# An antibody Fv against a Frankiaceae NLP/P60 protein

The surface we are covering belongs to an NLP/P60 protein from Frankiaceae. It takes in a helix, the loop that follows it and several neighbouring strands, mixing hydrophobic side chains with polar and charged ones.

Here is the target: MWGAEGPRAFDCSGLVRYIYKQLGRSIPRVSNAQYGASQKIPKNAKQPGDLIFFGRPGSIHHVGIYAGNGMMWAAPHSGAVVRLQKVYTNNYLVGRIR

And the starting Fv: VH: EVQLVESGGVVVQPGGSLRLSCAASGFDFSDHAMSWVRQAPGKGLEWVSLILSPLGFSYYADSVKGRFTISRDNSKNSLYLQMSSLRAEDTALYYCASRDAGEEEEKGILIEVWGKGTTVTVSS VL: DIQMTQSPSSLSASVGDRVTITCQASQVQNLNLNWYQQKPGKAPKLLIYDRNKLQTGVPSRFSGSGSGTDFTFTISSLQPEDIATYYCQQIFGFILTFGPGTKVDIK

This is the structural model for those sequences.
Amino acid sequence: MWGAEGPRAFDCSGLVRYIYKQLGRSIPRVSNAQYGASQKIPKNAKQPGDLIFFGRPGSIHHVGIYAGNGMMWAAPHSGAVVRLQKVYTNNYLVGRIR
Amino acid sequence: EVQLVESGGVVVQPGGSLRLSCAASGFDFSDHAMSWVRQAPGKGLEWVSLILSPLGFSYYADSVKGRFTISRDNSKNSLYLQMSSLRAEDTALYYCASRDAGEEEEKGILIEVWGKGTTVTVSS
Amino acid sequence: DIQMTQSPSSLSASVGDRVTITCQASQVQNLNLNWYQQKPGKAPKLLIYDRNKLQTGVPSRFSGSGSGTDFTFTISSLQPEDIATYYCQQIFGFILTFGPGTKVDIK
């Protein structure tokens, strides 16, 4: 079960960085910086692997990885591990790392 | 030494189906995104598909969406491309591709190691 | 998908000439653009990564530059072994796109 880049973290920002490492790409480690590095994607154009950011620009506090069909990989709360769950709110931003 | 060996390319009729395989060795296959890239005779390179290891996300060029399915079996170090509804324009040499296994620093390179390819011919 | 163009589609130059190839992306600006060489009958070989970084073992006569949607690949002094087709390639998200290629010959 993925949390961060190791067993201690509780959002997807580390998993995002690990996935991009498979592509040979180095990207920022923390979710707010990942948002800054992203092209902003309209919600209706999101694809599996796109990032779901929670918070405001400059103050992103959570990131999930869209899995398609209204689902994402994310921690359900602080202190939880990343798991597949529904996108229960429409208060989010979508990014795709440039 | 990293090796990628493609197989399964044959002559097939239009509308037919075919499954390509790629056997990987010399690296930890489960840690690598894998790609298929094709090249029609006398033409340029065309990326076909990519599959990630964790989460299993797969991605396709517009030209093959809905007809091709990429998959992997990490226990067998194998990559697959299931092709269906084949057309003459799918005739190509199909390469399996990955980044170099020994890379510790991220260089922004997705496709660095190539197999020799397997030829698919779609002909009546 | 992103469209890539390359100019010229083919060229002939003499040994020792400076060769310049350009690549243009249709929309997405990024720094993660690569250049590949493919000799007849062979698999492609990565030469330049991340726009301007030379892959290990690649001669220094090869270089890359550019930003935004416009990128340049240069062979400072063309050698006989550089007869090949050269492709730019970019990645955005998880979608890869190759340019159409530039065929380089000696004459």
């Amino acid at each position: 079960m993925w949390g961060a880049e190791g067993p201690r973290a509780f959002d997807c920002s580390g998993l995002v960085r690990y996935i991009y490492k498979q592509l040979g790409r180095s990207i920022p480690r923390v979710s707010n910086a990942q948002y800054g590095a992203s092209q902003k994607i309209p919600k209706n154009a999101k694809q599996p692997g796109d990032l779901i950011f929670f918070g405001r620009p400059g103050s992103i506090h959570h990131v999930g990885i869209y899995a398609g069909n209204g689902m994402m990989w994310a921690a359900p709360h602080s202190g939880a591990v990343v798991r597949l769950q529904k996108v229960y709110t429409n208060n989010y931003l979508v990014g795709r790392i440039r | 030494e990293v090796q990628l060996v493609e197989s399964g390319g044959v002559v097939v009729q239009p509308g037919g189906s075919l499954r390509l395989s790629c056997a990987a060795s010399g690296f930890d296959f489960s840690d690598h995104a894998m790609s298929w890239v094709r090249q029609a005779p006398g033409k340029g390179l065309e990326w076909v598909s990519l599959i990630l290891s964790p989460l299993g996300f797969s991605y396709y060029a517009d030209s093959v969406k809905g007809r091709f399915t990429i998959s992997r079996d990490n226990s067998k170090n194998s990559l697959y491309l299931q092709m269906s509804s084949l057309r003459a324009e799918d005739t190509a040499l199909y390469y399996c591709a990955s980044r170099d296994a020994g890379e510790e620093e991220e260089k922004g390179i997705l496709i660095e190691v190539w197999g020799k390819g397997t030829t698919v011919t779609v002909s009546s | 998908d992103i469209q890539m163009t390359q100019s010229p589609s083919s060229l002939s130059a003499s040994v020792g000439d400076r060769v310049t190839i350009t690549c243009q992306a249709s929309q997405v600006q990024n720094l993660n653009l690569n250049w590949y060489q493919q000799k007849p009958g062979k698999a492609p070989k990565l030469l330049i990564y991340d726009r301007n970084k030379l892959q290990t073992g690649v001669p220094s006569r090869f270089s890359g530059s550019g930003s935004g949607t416009d990128f340049t690949f240069t062979i400072s002094s063309l050698q006989p072994e550089d007869i090949a087709t050269y492709y730019c390639q970019q990645i955005f998200g998880f979608i890869l796109t190759f340019g159409p290629g530039t065929k380089v010959d000696i004459k």

All structures and binding outcomes here are computational predictions, not measurements. Numbering is sequential along each chain, and binder residues carry VH or VL, while unmarked residues are the target's. Each design is made from, and compared with, the current lead.

## The helix and its neighbouring strands

We begin with VH Ala33Glu, at a CDR-H1 alanine that only grazes Gln22 and Leu23. The design scores far below the start. No reliable pose emerges, but a long, charged side chain probably cannot fit so close to the helix.

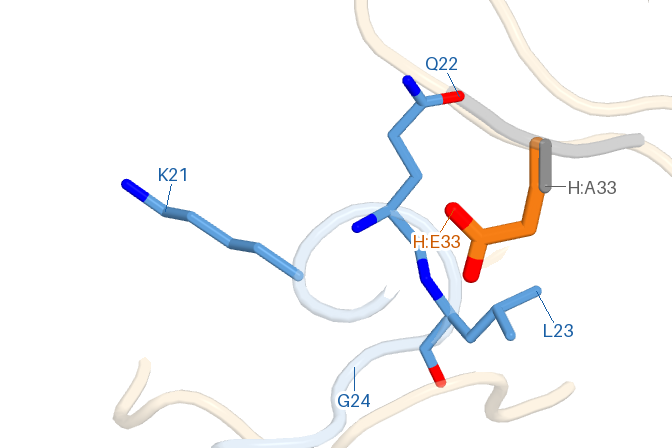
VH Ala33Glu is laid onto the earlier pose near Gln22 and Leu23, with the old side chain gray, the new one orange and target residues blue. Here and below, any dashes link polar atoms that lie close in one sampled model; only those that persist from model to model count as bonds in the text.

VL Phe92Arg replaces a CDR-L3 ring resting against Gln39 and Arg96. This is expected to hurt. The arginine hydrogen-bonds to Gln47 and the pose shifts, taking VH Phe57 off Ile65 and Ala67. A positive charge may be unwelcome beside Arg96.

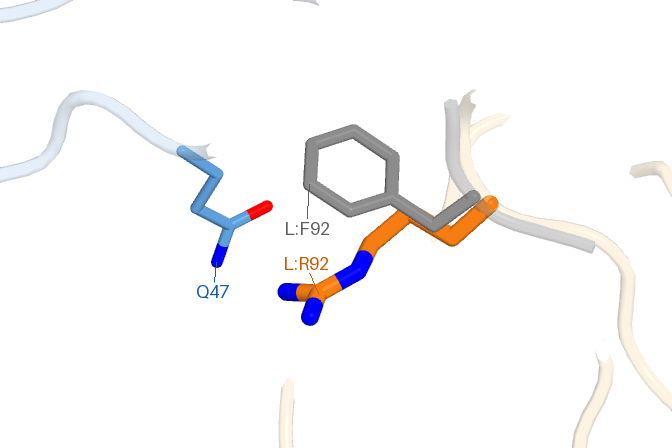
VL Phe92Arg appears with Gln47, the old binder laid onto the new pose.

Two positions along, VL Phe94His changes a ring nestled among Ile19, Tyr20, Leu23 and Gly49. It scores below the current lead. Histidine only brushes Leu23 and the binder moves, suggesting that this ring is too small or polar for the hydrophobic patch.

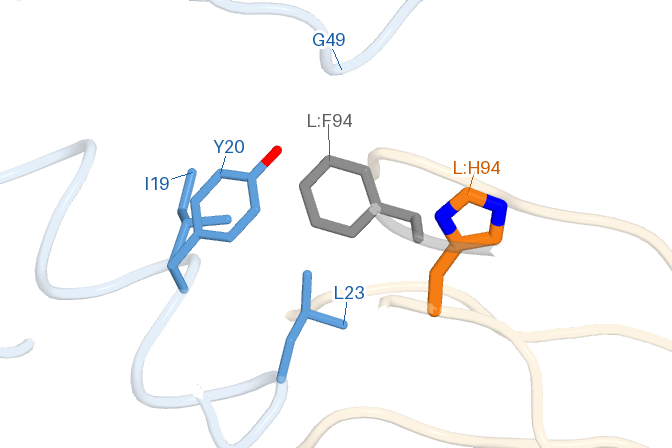
VL Phe94His is shown with Ile19, Tyr20, Leu23 and Gly49.

In CDR-H2, VH Pro54Asp replaces a proline lying against Tyr18. The prediction is unfavorable, and the binder cannot be placed with confidence. A carboxylate is probably a poor substitute for nonpolar contact with the tyrosine ring.

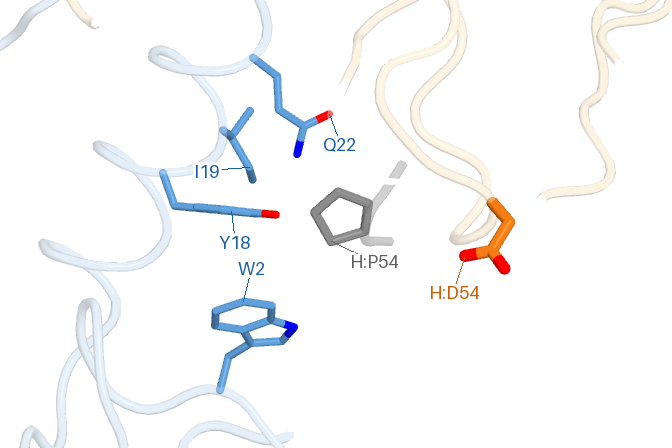
VH Pro54Asp is laid onto the earlier pose beside Trp2, Tyr18, Ile19 and Gln22.

VH Phe57Trp enlarges a ring that contacts Pro48, Gly49, Ile65 and Ala67. It scores about level with the current lead and is not kept. Tryptophan settles against Ile19 and Trp73 instead, apparently trading one hydrophobic surface for another.

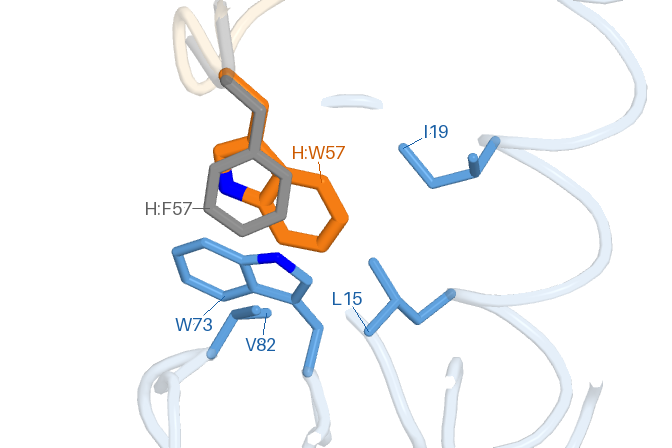
VH Phe57Trp appears with Ile19 and Trp73, the old binder laid onto the new pose.

## Around the end of the helix

VH Arg99His alters a CDR-H3 arginine that leans on Gly24. This is expected to hurt badly. Without a dependable pose, we can only guess that histidine lacks the reach or charge needed here.

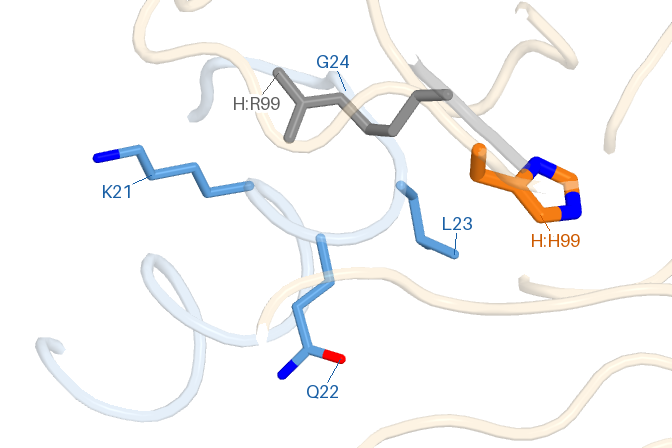
VH Arg99His is laid onto the earlier pose near Lys21 through Gly24.

Next is VH Asp31Leu, where the aspartate hydrogen-bonds to Tyr18. The design falls far below the current lead, and its placement is uncertain. Leucine cannot make that bond and may be ill suited to a polar setting.

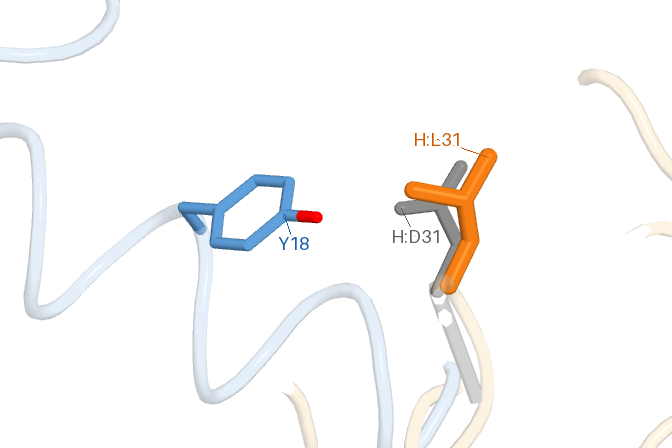
VH Asp31Leu is laid onto the earlier pose beside Tyr18.

VL Phe94Ser returns us to the ring among Ile19, Tyr20, Leu23 and Gly49. It scores below the current lead. As with histidine, the pose shifts and only a faint contact with Leu23 remains, so this patch appears to need hydrophobic bulk.

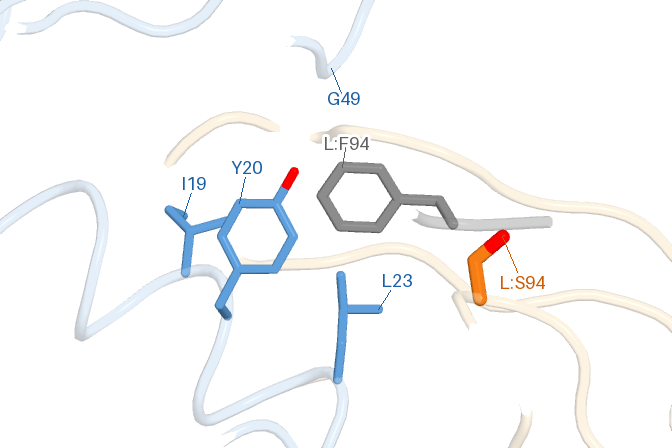
VL Phe94Ser is shown with Ile19, Tyr20, Leu23 and Gly49.

Next door, VL Gly93Ala adds a methyl group to a residue that lightly touches Leu23 and Arg96. The mutation is expected to hurt. No pose is convincing; perhaps space is tight, or the loop needs a backbone shape that favors glycine.

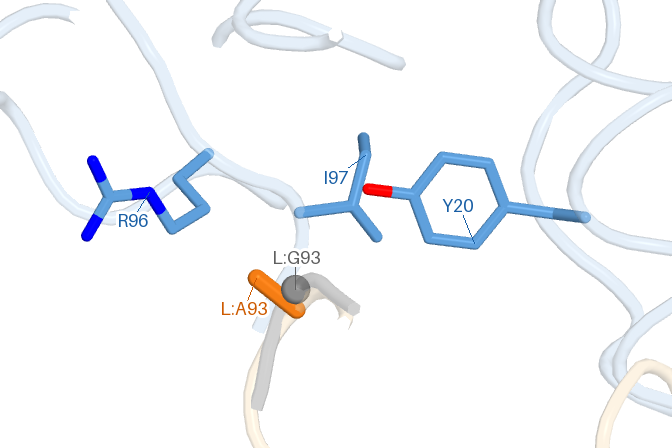
VL Gly93Ala is laid onto the earlier pose near Tyr20, Arg96 and Ile97.

VH Ala33Gly removes the methyl group from the alanine grazing Gln22 and Leu23. This design scores above the start and becomes the current lead. The glycine makes a backbone-to-backbone hydrogen bond with Gln22, and VH Asp100 gains a salt bridge to Lys21, although some packing elsewhere is lost. Having no side chain likely lets the backbone approach the helix, which also fits the glutamate result.

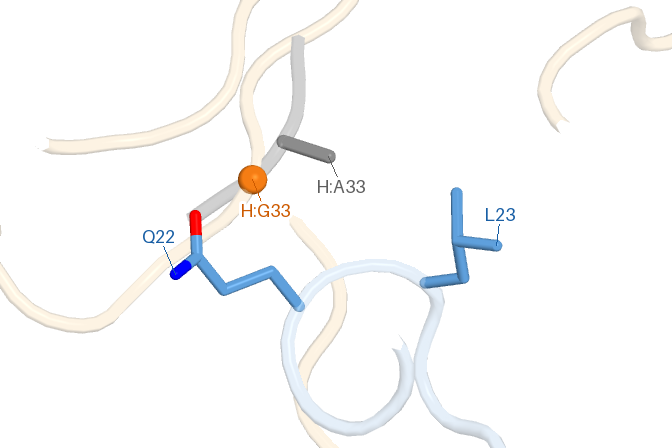
VH Ala33Gly is shown with Gln22 and Leu23.

## The helix face and the hydrophobic patch beside it

Now consider VH Phe57Tyr + VL Arg51Ala. In the current lead the phenylalanine touches Gly49, Ile65, Ala67 and Trp73, while the arginine has no consistent target contact. Together they are expected to hurt. Tyrosine lies against Ile19 and Trp73, the alanine has no steady partner, and VL Phe92 loses Gln39 and Arg96. The hydroxyl may suit this nonpolar patch poorly, but we cannot separate the two mutations.

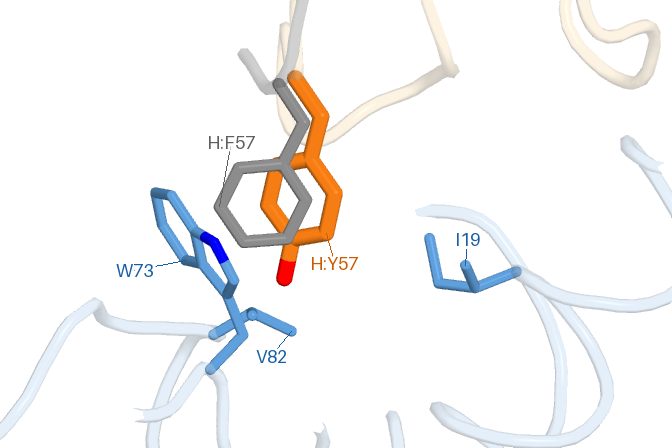
VH Phe57Tyr appears with Ile19, Trp73 and Val82, the old binder laid onto the new pose.

VH Asp100Trp replaces the aspartate that touches Lys21 and forms a salt bridge with it. The design scores above the current lead, and we carry it forward. Tryptophan spreads across Tyr18, Lys21 and Gln22, while VH Arg99 gains a hydrogen bond to the Leu23 backbone. Broad packing along the helix plausibly outweighs a surface charge pair.

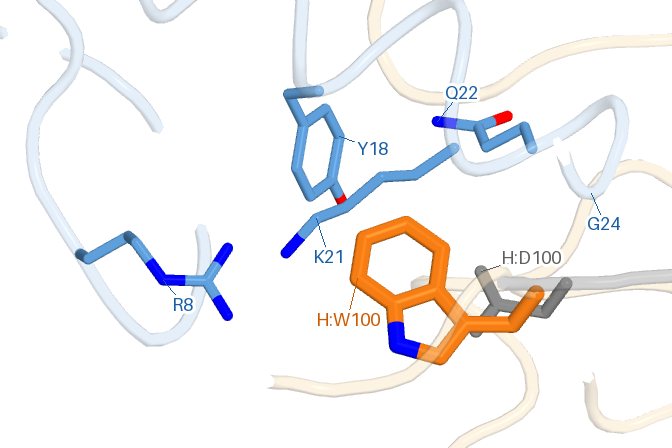
VH Asp100Trp is shown with Arg8, Tyr18, Lys21, Gln22 and Gly24.

## The helix and the loop beyond it

VH Pro54Val + VL Asn32Tyr changes the proline on Tyr18 and a CDR-L1 asparagine on Arg25. The pair is expected to help, and both join the current lead. Each new residue keeps its predecessor's partner; elsewhere, VH Ser53 adds a hydrogen bond to Gln22 and VH Trp100 leaves Tyr18. Valine stays nonpolar, unlike the earlier aspartate, and tyrosine offers arginine an aromatic face. Either could account for the gain.

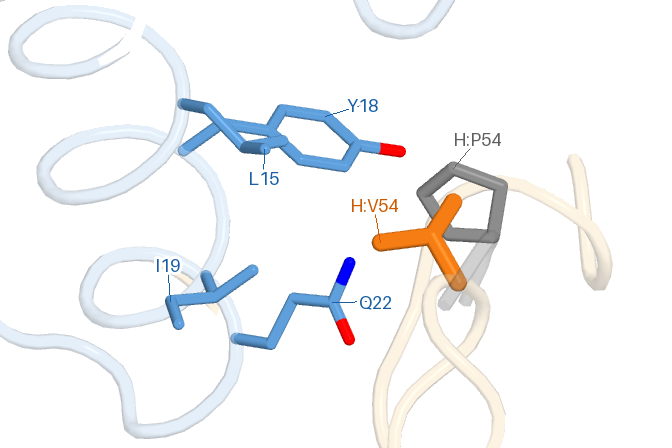
VH Pro54Val is shown with Leu15, Tyr18, Ile19 and Gln22.

With VL Gln29Glu + VL Ile91Glu, acids replace a glutamine that skims Arg98 and an isoleucine resting on Arg25. The result scores below the current lead. Each glutamate only brushes its arginine, and neither forms a salt bridge. Lost isoleucine packing may be the cost, though neither mutation is tested alone.

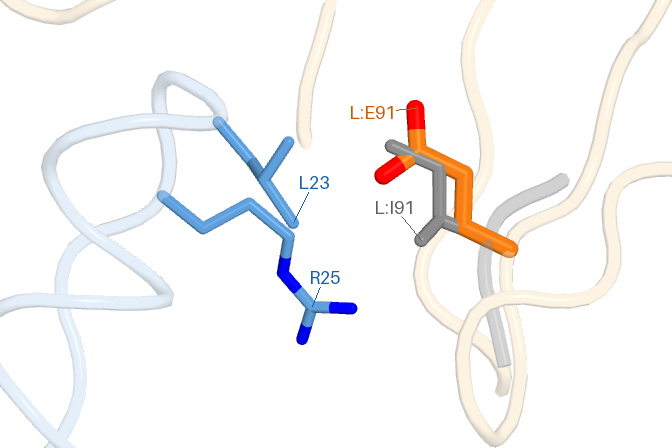
VL Ile91Glu is shown with Leu23 and Arg25.

VH Ser30Gly + VL Leu96Asn changes residues in marginal contact with Tyr18 and Leu23, respectively. The design scores about the same, so the current lead stands. Neither new residue steadily touches the target, suggesting that these positions are peripheral. The hydrogen bond from VH Asp31 to Tyr18 also disappears, so its loss alone may not explain the earlier leucine result.

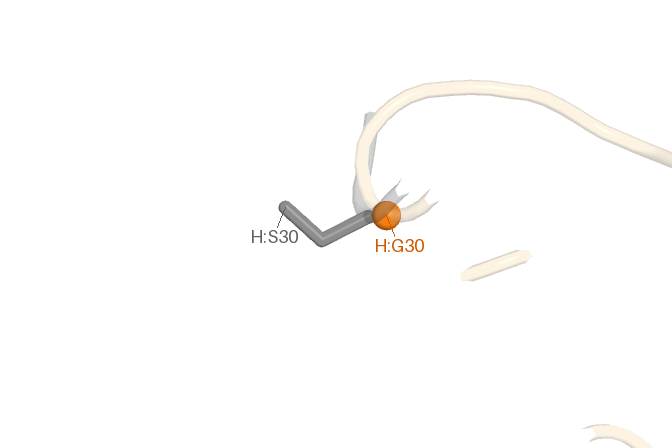
VH Ser30Gly is shown with no target residue close enough to draw.

## The whole interface

The best design carries VH Ala33Gly + VH Pro54Val + VH Asp100Trp + VL Asn32Tyr. It scores far above the start, and its interface is predicted with confidence.

Here is its sequence: VH: EVQLVESGGVVVQPGGSLRLSCAASGFDFSDHGMSWVRQAPGKGLEWVSLILSVLGFSYYADSVKGRFTISRDNSKNSLYLQMSSLRAEDTALYYCASRWAGEEEEKGILIEVWGKGTTVTVSS VL: DIQMTQSPSSLSASVGDRVTITCQASQVQNLYLNWYQQKPGKAPKLLIYDRNKLQTGVPSRFSGSGSGTDFTFTISSLQPEDIATYYCQQIFGFILTFGPGTKVDIK

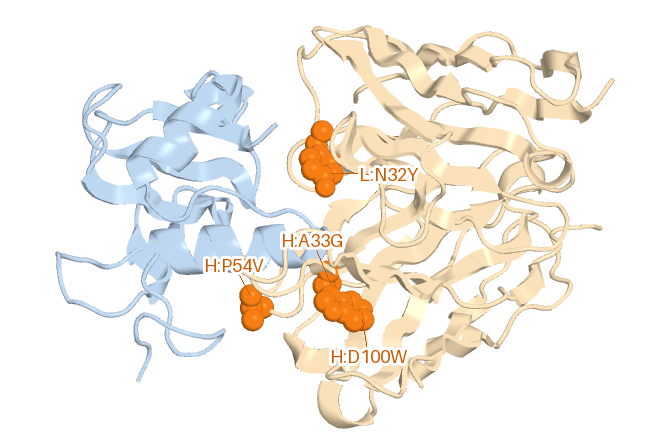
The final complex shows the target in pale blue, the binder in pale orange and the changed side chains as orange spheres.

So what does this target want? The predictions favor hydrophobic rings at VL Phe94, against Ile19, Tyr20 and Leu23; at VL Phe92, against Gln39 and Arg96; and at VH Phe57, against Ile65 and Ala67, where tryptophan is tolerated with different contacts. Along the helix they favor glycine at VH 33 for a backbone hydrogen bond to Gln22, tryptophan at VH 100, and keeping VH Asp31 and VH Arg99. Valine at VH 54 and tyrosine at VL 32 are favored as a pair. VL Gly93, whose backbone now bonds to Ile97, is best left as glycine.

The predictions argue against crowding either glycine, putting small or polar residues at VL 94, and replacing nonpolar contacts with charges, even when an opposite charge lies nearby on the target.